# Substitutions in a Nanobody Designed Against a Glyoxalase

The target is a glyoxalase from a Chloroflexaceae bacterium.

Target sequence: MFNRITHTTVVVSDQDEALSFYVDKLGFEKHSDAPMGPKERWVTVNIPGDDLELVLMAPDWYTEDQEVIAYRKQLIGRNSVVVAVDDCRAAYETLRERGVLFAYEPTERDYGIEAVAKDPFGNDIVIIQARALA

Starting nanobody, numbered sequentially along the chain: QVQLVESGGGSVQPGESLRLSCQASGRTSSIISMAWYRQAPGKQRELVARILSDGTLKYGDSAWGRFTISRDNTRNTVYLQMTSLNVEDTAVYYCNGRVLLSLPPPKTVNYWGRGTQVTVSS

Predicted starting complex, target first:
Amino acid sequence: MFNRITHTTVVVSDQDEALSFYVDKLGFEKHSDAPMGPKERWVTVNIPGDDLELVLMAPDWYTEDQEVIAYRKQLIGRNSVVVAVDDCRAAYETLRERGVLFAYEPTERDYGIEAVAKDPFGNDIVIIQARALA
Amino acid sequence: QVQLVESGGGSVQPGESLRLSCQASGRTSSIISMAWYRQAPGKQRELVARILSDGTLKYGDSAWGRFTISRDNTRNTVYLQMTSLNVEDTAVYYCNGRVLLSLPPPKTVNYWGRGTQVTVSS
Repeated sequence: MFNRITHTTVVVSDQDEALSFYVDKLGFEKHSDAPMGPKERWVTVNIPGDDLELVLMAPDWYTEDQEVIAYRKQLIGRNSVVVAVDDCRAAYETLRERGVLFAYEPTERDYGIEAVAKDPFGNDIVIIQARALA
Repeated sequence: QVQLVESGGGSVQPGESLRLSCQASGRTSSIISMAWYRQAPGKQRELVARILSDGTLKYGDSAWGRFTISRDNTRNTVYLQMTSLNVEDTAVYYCNGRVLLSLPPPKTVNYWGRGTQVTVSS
């Protein structure tokens, strides 16, 4: 059946601003930035060493229909991506020093230590240090 | 998938007002816009007003300045407030809902209500 998820999508209002944030602030790698359709840019990023690509999608992807575009713009800020780290508190300090805004500083949970960063568009980046259990 | 039910039509005299309602039910979260259209006898169906998911309003030429479209998201209801009605406004008024079915490429489908009659006569 299925092997793995290869791509997931985050709707962004500006693909260049998104690239700058995910690459320069979060330390992702730029995987793709290529023309794909008449006006479309295929823009993806990945965590170094990970094959999963995060698609940074513009609201007008393959459409000029203003009603579709307006609908997709309402999705901006509603996406959530969960990432794993070895040390949530250290990651928080590094990212905070780079100017990344956080909705929640590192907090103890049953499943580990969790912090929530915001990208420039209001999307959540949930940062989890998994609990070391037996 | 989506059902649209209009109400509020009726007979009025020139210069009077009416408020039409359209309640949407079913899978309403995929509605990207709602609109009012009208069709007078012997004429083509024409746009009266449209409201997009972001609140942007669009009005047809015959409705501009006299009619107002609005929405109550908690009730999944769209309204058409009609003022200064004249005999040329006599028509069946239809609720329209555009639904986004898939991404990508986006595909849309139109749903229509059965219509409500508005009659303006002295």

All structures and binding changes described here come from computational prediction, not from measurement.

## 1. Variant T108A

The substitution T108A removes a hydroxyl and a methyl group in the binder's CDR3. The starting design cannot be placed reliably on the target, so T108 has no assignable partners. The change is predicted to destabilize the complex and is dropped. The variant's placement is also uncertain, leaving no contacts to explain the result.

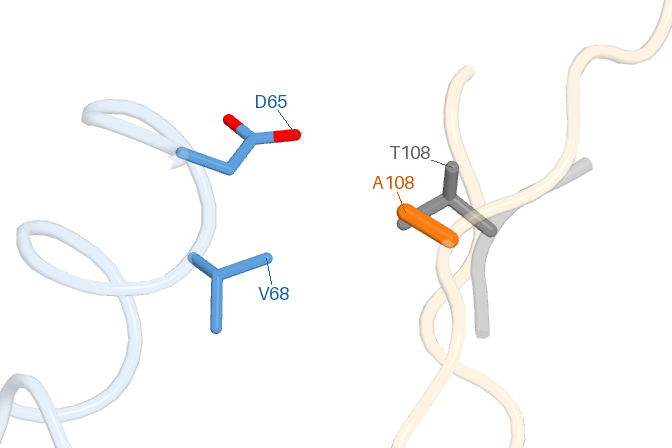
T108A with target D65 and V68, showing the old side chain in gray, the new one in orange and target residues in blue. The close-ups each come from a single predicted structure, whose polar contacts are dashed; the discussion ignores those that don't recur across predictions.

## 2. Variant S53Y

In CDR2, S53Y puts a large aromatic ring in place of a serine whose partners are likewise unknown. The prediction is a less stable complex, and the starting design remains the running best. No dependable binding mode emerges, so crowding by the ring is only a possibility.

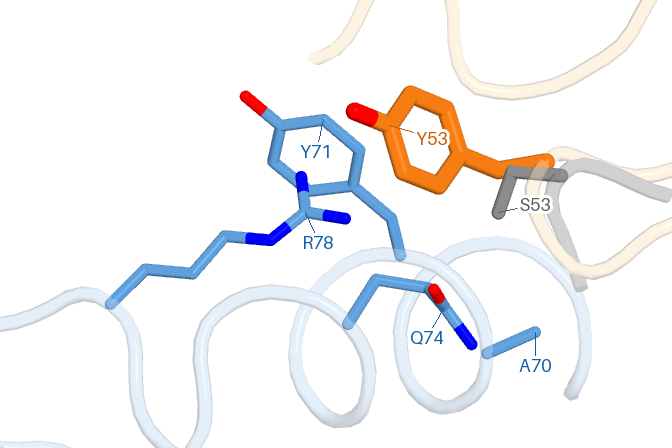
S53Y with target A70, Y71, Q74 and R78.

## 3. Variant P104M

P104M exchanges a rigid CDR3 proline, also without defined contacts, for flexible methionine. This substitution is predicted to stabilize the complex, and the variant becomes the running best. The nanobody now takes a defined position, with M104 resting against target W42, M57 and W61. Methionine suits such a nonpolar patch, but removing proline also frees the backbone, and either effect could be responsible.

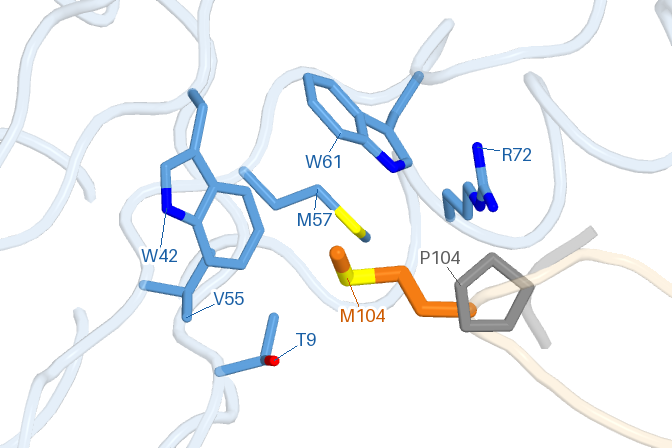
P104M with target residues including W42, M57 and W61.

## 4. Variant M104S

M104S replaces that methionine, which lies against target W42, M57 and W61, with a small polar residue. Predicted stability is essentially unchanged, and M104 stays. Serine only grazes target M57, W61 and R72, while binder P106 picks up target V68. Since the nonpolar packing appears dispensable, the earlier gain may owe more to losing proline than to adding methionine.

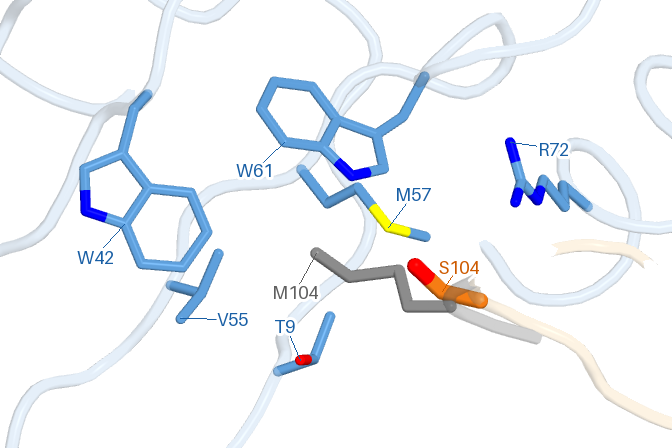
M104S with target residues including M57, W61 and R72.

## 5. Variant I31F

I31F enlarges a CDR1 residue that only brushes target Y71. The modelled complex is about as stable as before, so the substitution is not kept. F31 finds no lasting partner, which suggests that this side chain contributes little to the interface. Binder S53 gains hydrogen bonds to target Q74, without evident net benefit.

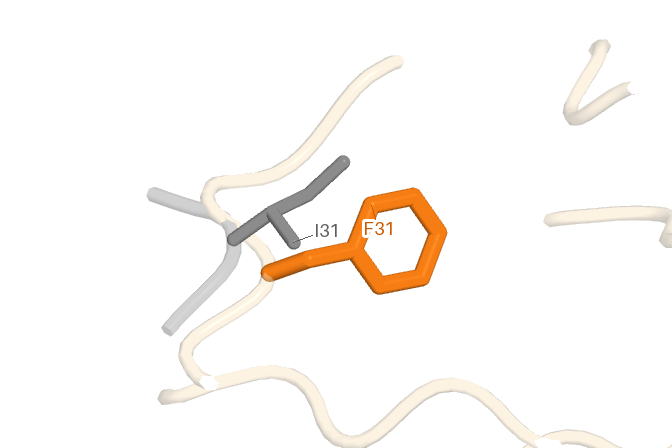
I31F, with no target residue near enough to be drawn.

## 6. Variant L52I

Binder L52, in CDR2, lies against target E67, and L52I moves its branch point closer to the backbone. The change is predicted to stabilize the complex and joins P104M in the running best.

I52 still touches target E67, so the contact differences lie elsewhere. Binder S53 trades its contacts with target Y71 for hydrogen bonds to Q74, and binder P106 settles against target R72. Isoleucine may adjust how the loops sit on the target. The Q74 bonds alone are an unlikely explanation, because I31F produces them too.

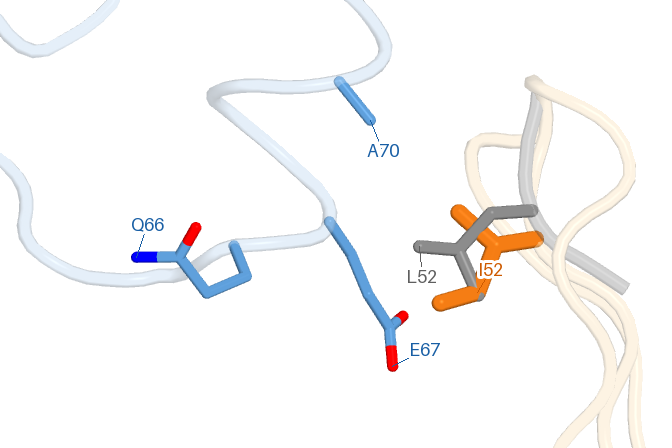
L52I with target Q66, E67 and A70.

## 7. Variant P106D

P106D introduces a negative charge at a CDR3 proline that contacts target Y62 and R72. The predicted effect on stability is neutral, and proline is retained. D106 forms a salt bridge with target R72 and touches V68, while binder M104 exchanges target W61 for R72. The charge pair may merely offset the lost Y62 contact and the cost of stripping water from a carboxylate.

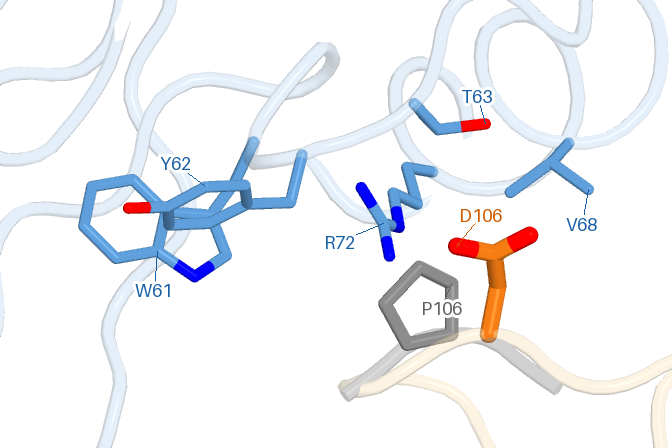
P106D with target residues including Y62, V68 and R72.

## 8. Variant S53H

Binder S53 hydrogen-bonds to target Q74 through both its backbone and its side chain. S53H replaces its hydroxyl with an imidazole ring. This is predicted to destabilize the complex, so serine stays. H53 leans on target Y71 and Q74, and binder D54 also reaches Q74, but the hydrogen bonds disappear. The ring may be too bulky to let CDR2 sit closely against the target helix.

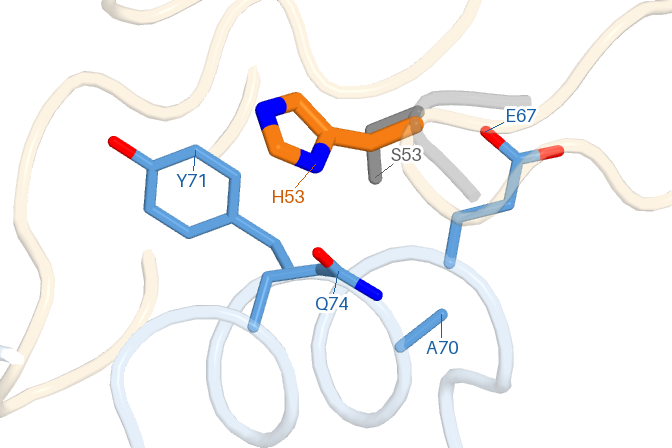
S53H with target E67, A70, Y71 and Q74.

## 9. Variant M104P

M104P restores the original CDR3 proline where methionine now contacts target T9, M57 and W61. The reversion lowers the predicted stability of the complex and is discarded. P104 makes only glancing contact with target W61, and binder S53 loses its bonds to target Q74, although binder P106 gains target T63. Because serine is tolerated at position 104, proline's backbone restriction is a likelier cause than lost packing alone.

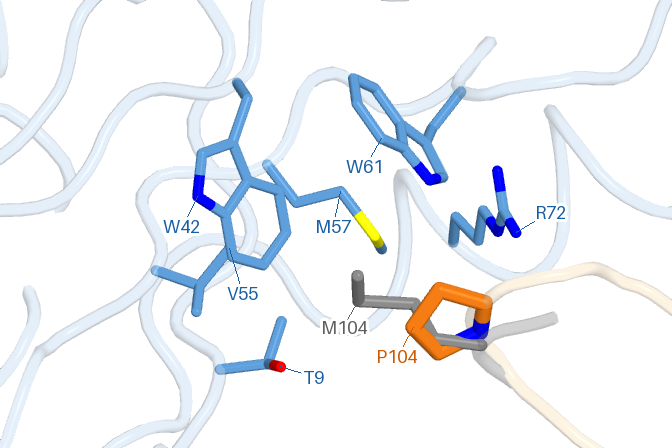
M104P with target residues including T9, M57 and W61.

## 10. Variant I52N

I52N places a polar amide where CDR2's isoleucine rests on target E67. A destabilized complex is predicted, and I52 remains. Asparagine scarcely reaches E67, which now meets binder S33, and binder P106 loses target R72. A branched nonpolar residue probably fits the hydrocarbon stem of the glutamate better.

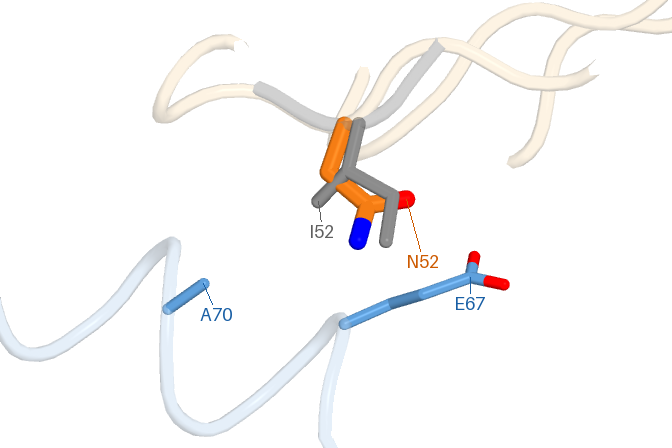
I52N with target E67 and A70.

## 11. Variant L103I

In CDR3, L103 contacts target M57, R72 and L75, and its backbone hydrogen-bonds to R72. L103I changes its shape while preserving its size. Computed stability hardly moves, and leucine is kept. I103 retains the backbone bond and the L75 contact but gives up the other packing, suggesting that the retained interactions suffice.

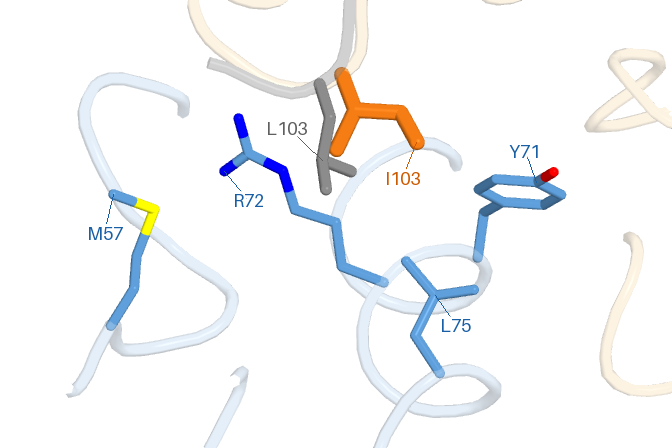
L103I with target M57, Y71, R72 and L75.

## 12. Variant S53M

S53M substitutes a long, flexible, nonpolar side chain for the CDR2 serine bonded to target Q74. It is predicted to destabilize the complex, and the running best stands. M53 lies against target Y71 but makes no hydrogen bonds to Q74. Taken with tyrosine and histidine, this points to limited room at the position, even for a side chain that can bend.

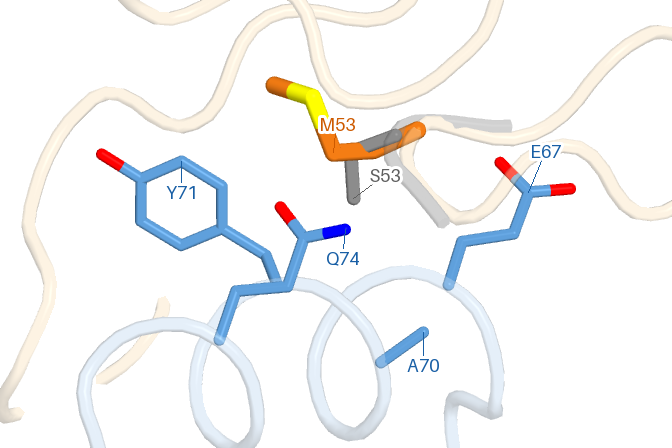
S53M with target E67, A70, Y71 and Q74.

## 13. Variant D54L

Binder D54, in CDR2, touches target A70, and D54L converts it from acidic to hydrophobic. The substitution is predicted to destabilize the complex severely and is rejected. L54 keeps target A70 and adds Q74, while binder S53 gains a hydrogen bond to the backbone of target Y71. These contacts do not explain the loss. Aspartate often supports tight turns and is well suited to water, so it may help maintain the shape of CDR2.

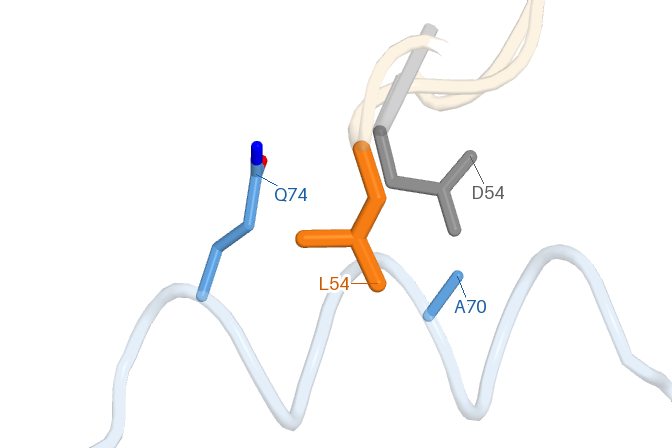
D54L with target A70 and Q74.

## 14. Variant P105N

P105N replaces a CDR3 proline that has no persistent contact with the target. The prediction is a more stable complex, making this variant the running best. N105 has no consistent partner either. Elsewhere, binder S53 now rests on target Y71 and hydrogen-bonds to its backbone, while binder M104 loses target T9 and W61. The benefit is presumably indirect, perhaps because a less constrained CDR3 lets the nanobody seat differently.

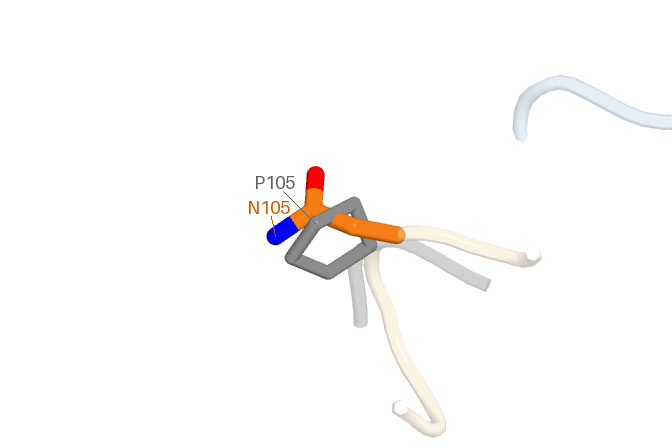
P105N, with no target residue close enough to show.

## 15. Variant S53A

S53A removes the hydroxyl from the CDR2 serine, which touches target Y71 and hydrogen-bonds to its backbone. Predicted stability is much the same, so serine remains. A53 preserves the Y71 packing without the hydrogen bond. With alanine tolerated and tyrosine, histidine and methionine disfavored, small size appears to matter more here than hydrogen bonding.

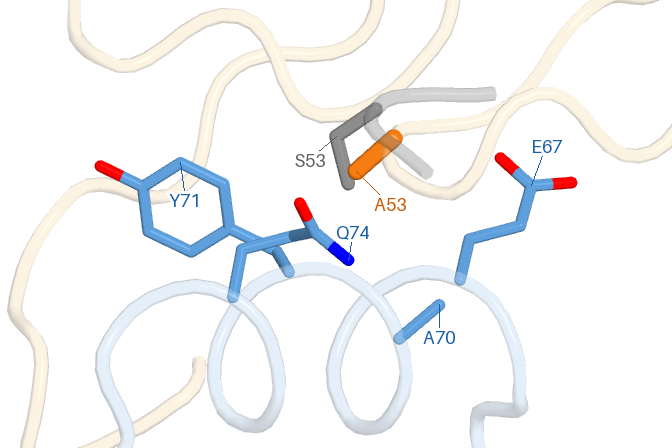
S53A with target E67, A70, Y71 and Q74.

## The best design and what the target favors

The best design overall carries L52I, P104M and P105N. Its complex is predicted to be far more stable than that of the starting nanobody, although confidence in the modelled interface is only moderate.

Final sequence: QVQLVESGGGSVQPGESLRLSCQASGRTSSIISMAWYRQAPGKQRELVARIISDGTLKYGDSAWGRFTISRDNTRNTVYLQMTSLNVEDTAVYYCNGRVLLSLMNPKTVNYWGRGTQVTVSS

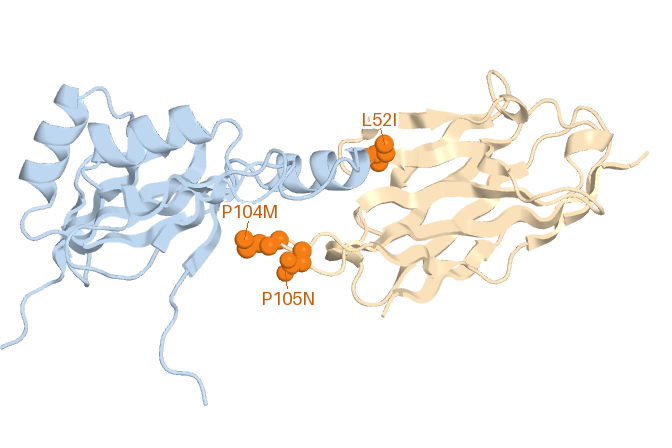
The final complex, with the target in pale blue, the binder in pale orange and the substituted side chains as orange spheres.

The predictions favor a binder that covers the target helix running through E67 to L75. Positive side chains meet its acidic end: binder R50 pairs with target E67, and binder R98 with target D65 and E67. Binder S33 adds a hydrogen bond to target E67, and the backbone of binder S29 bonds to target Y71. Nonpolar binder residues I32 and L100 cover target V68 and Y71. None of these binder positions is varied here, so their roles rest on the modelled structure alone.

In CDR2, the predictions prefer isoleucine at 52 against target E67, a small residue at 53 against target Y71, and aspartate at 54 beside target A70. In CDR3, leucine or isoleucine at 103 reaches target L75 and keeps a backbone bond to R72. Binder M104 lies on target W42 and M57, though serine does about as well. Asparagine is preferred to proline at 105, while position 106 accepts proline or aspartate beside target R72.

The choices to avoid, according to the predictions, are asparagine at binder position 52, bulky residues at 53, proline at 104 or 105 and, above all, leucine in place of D54.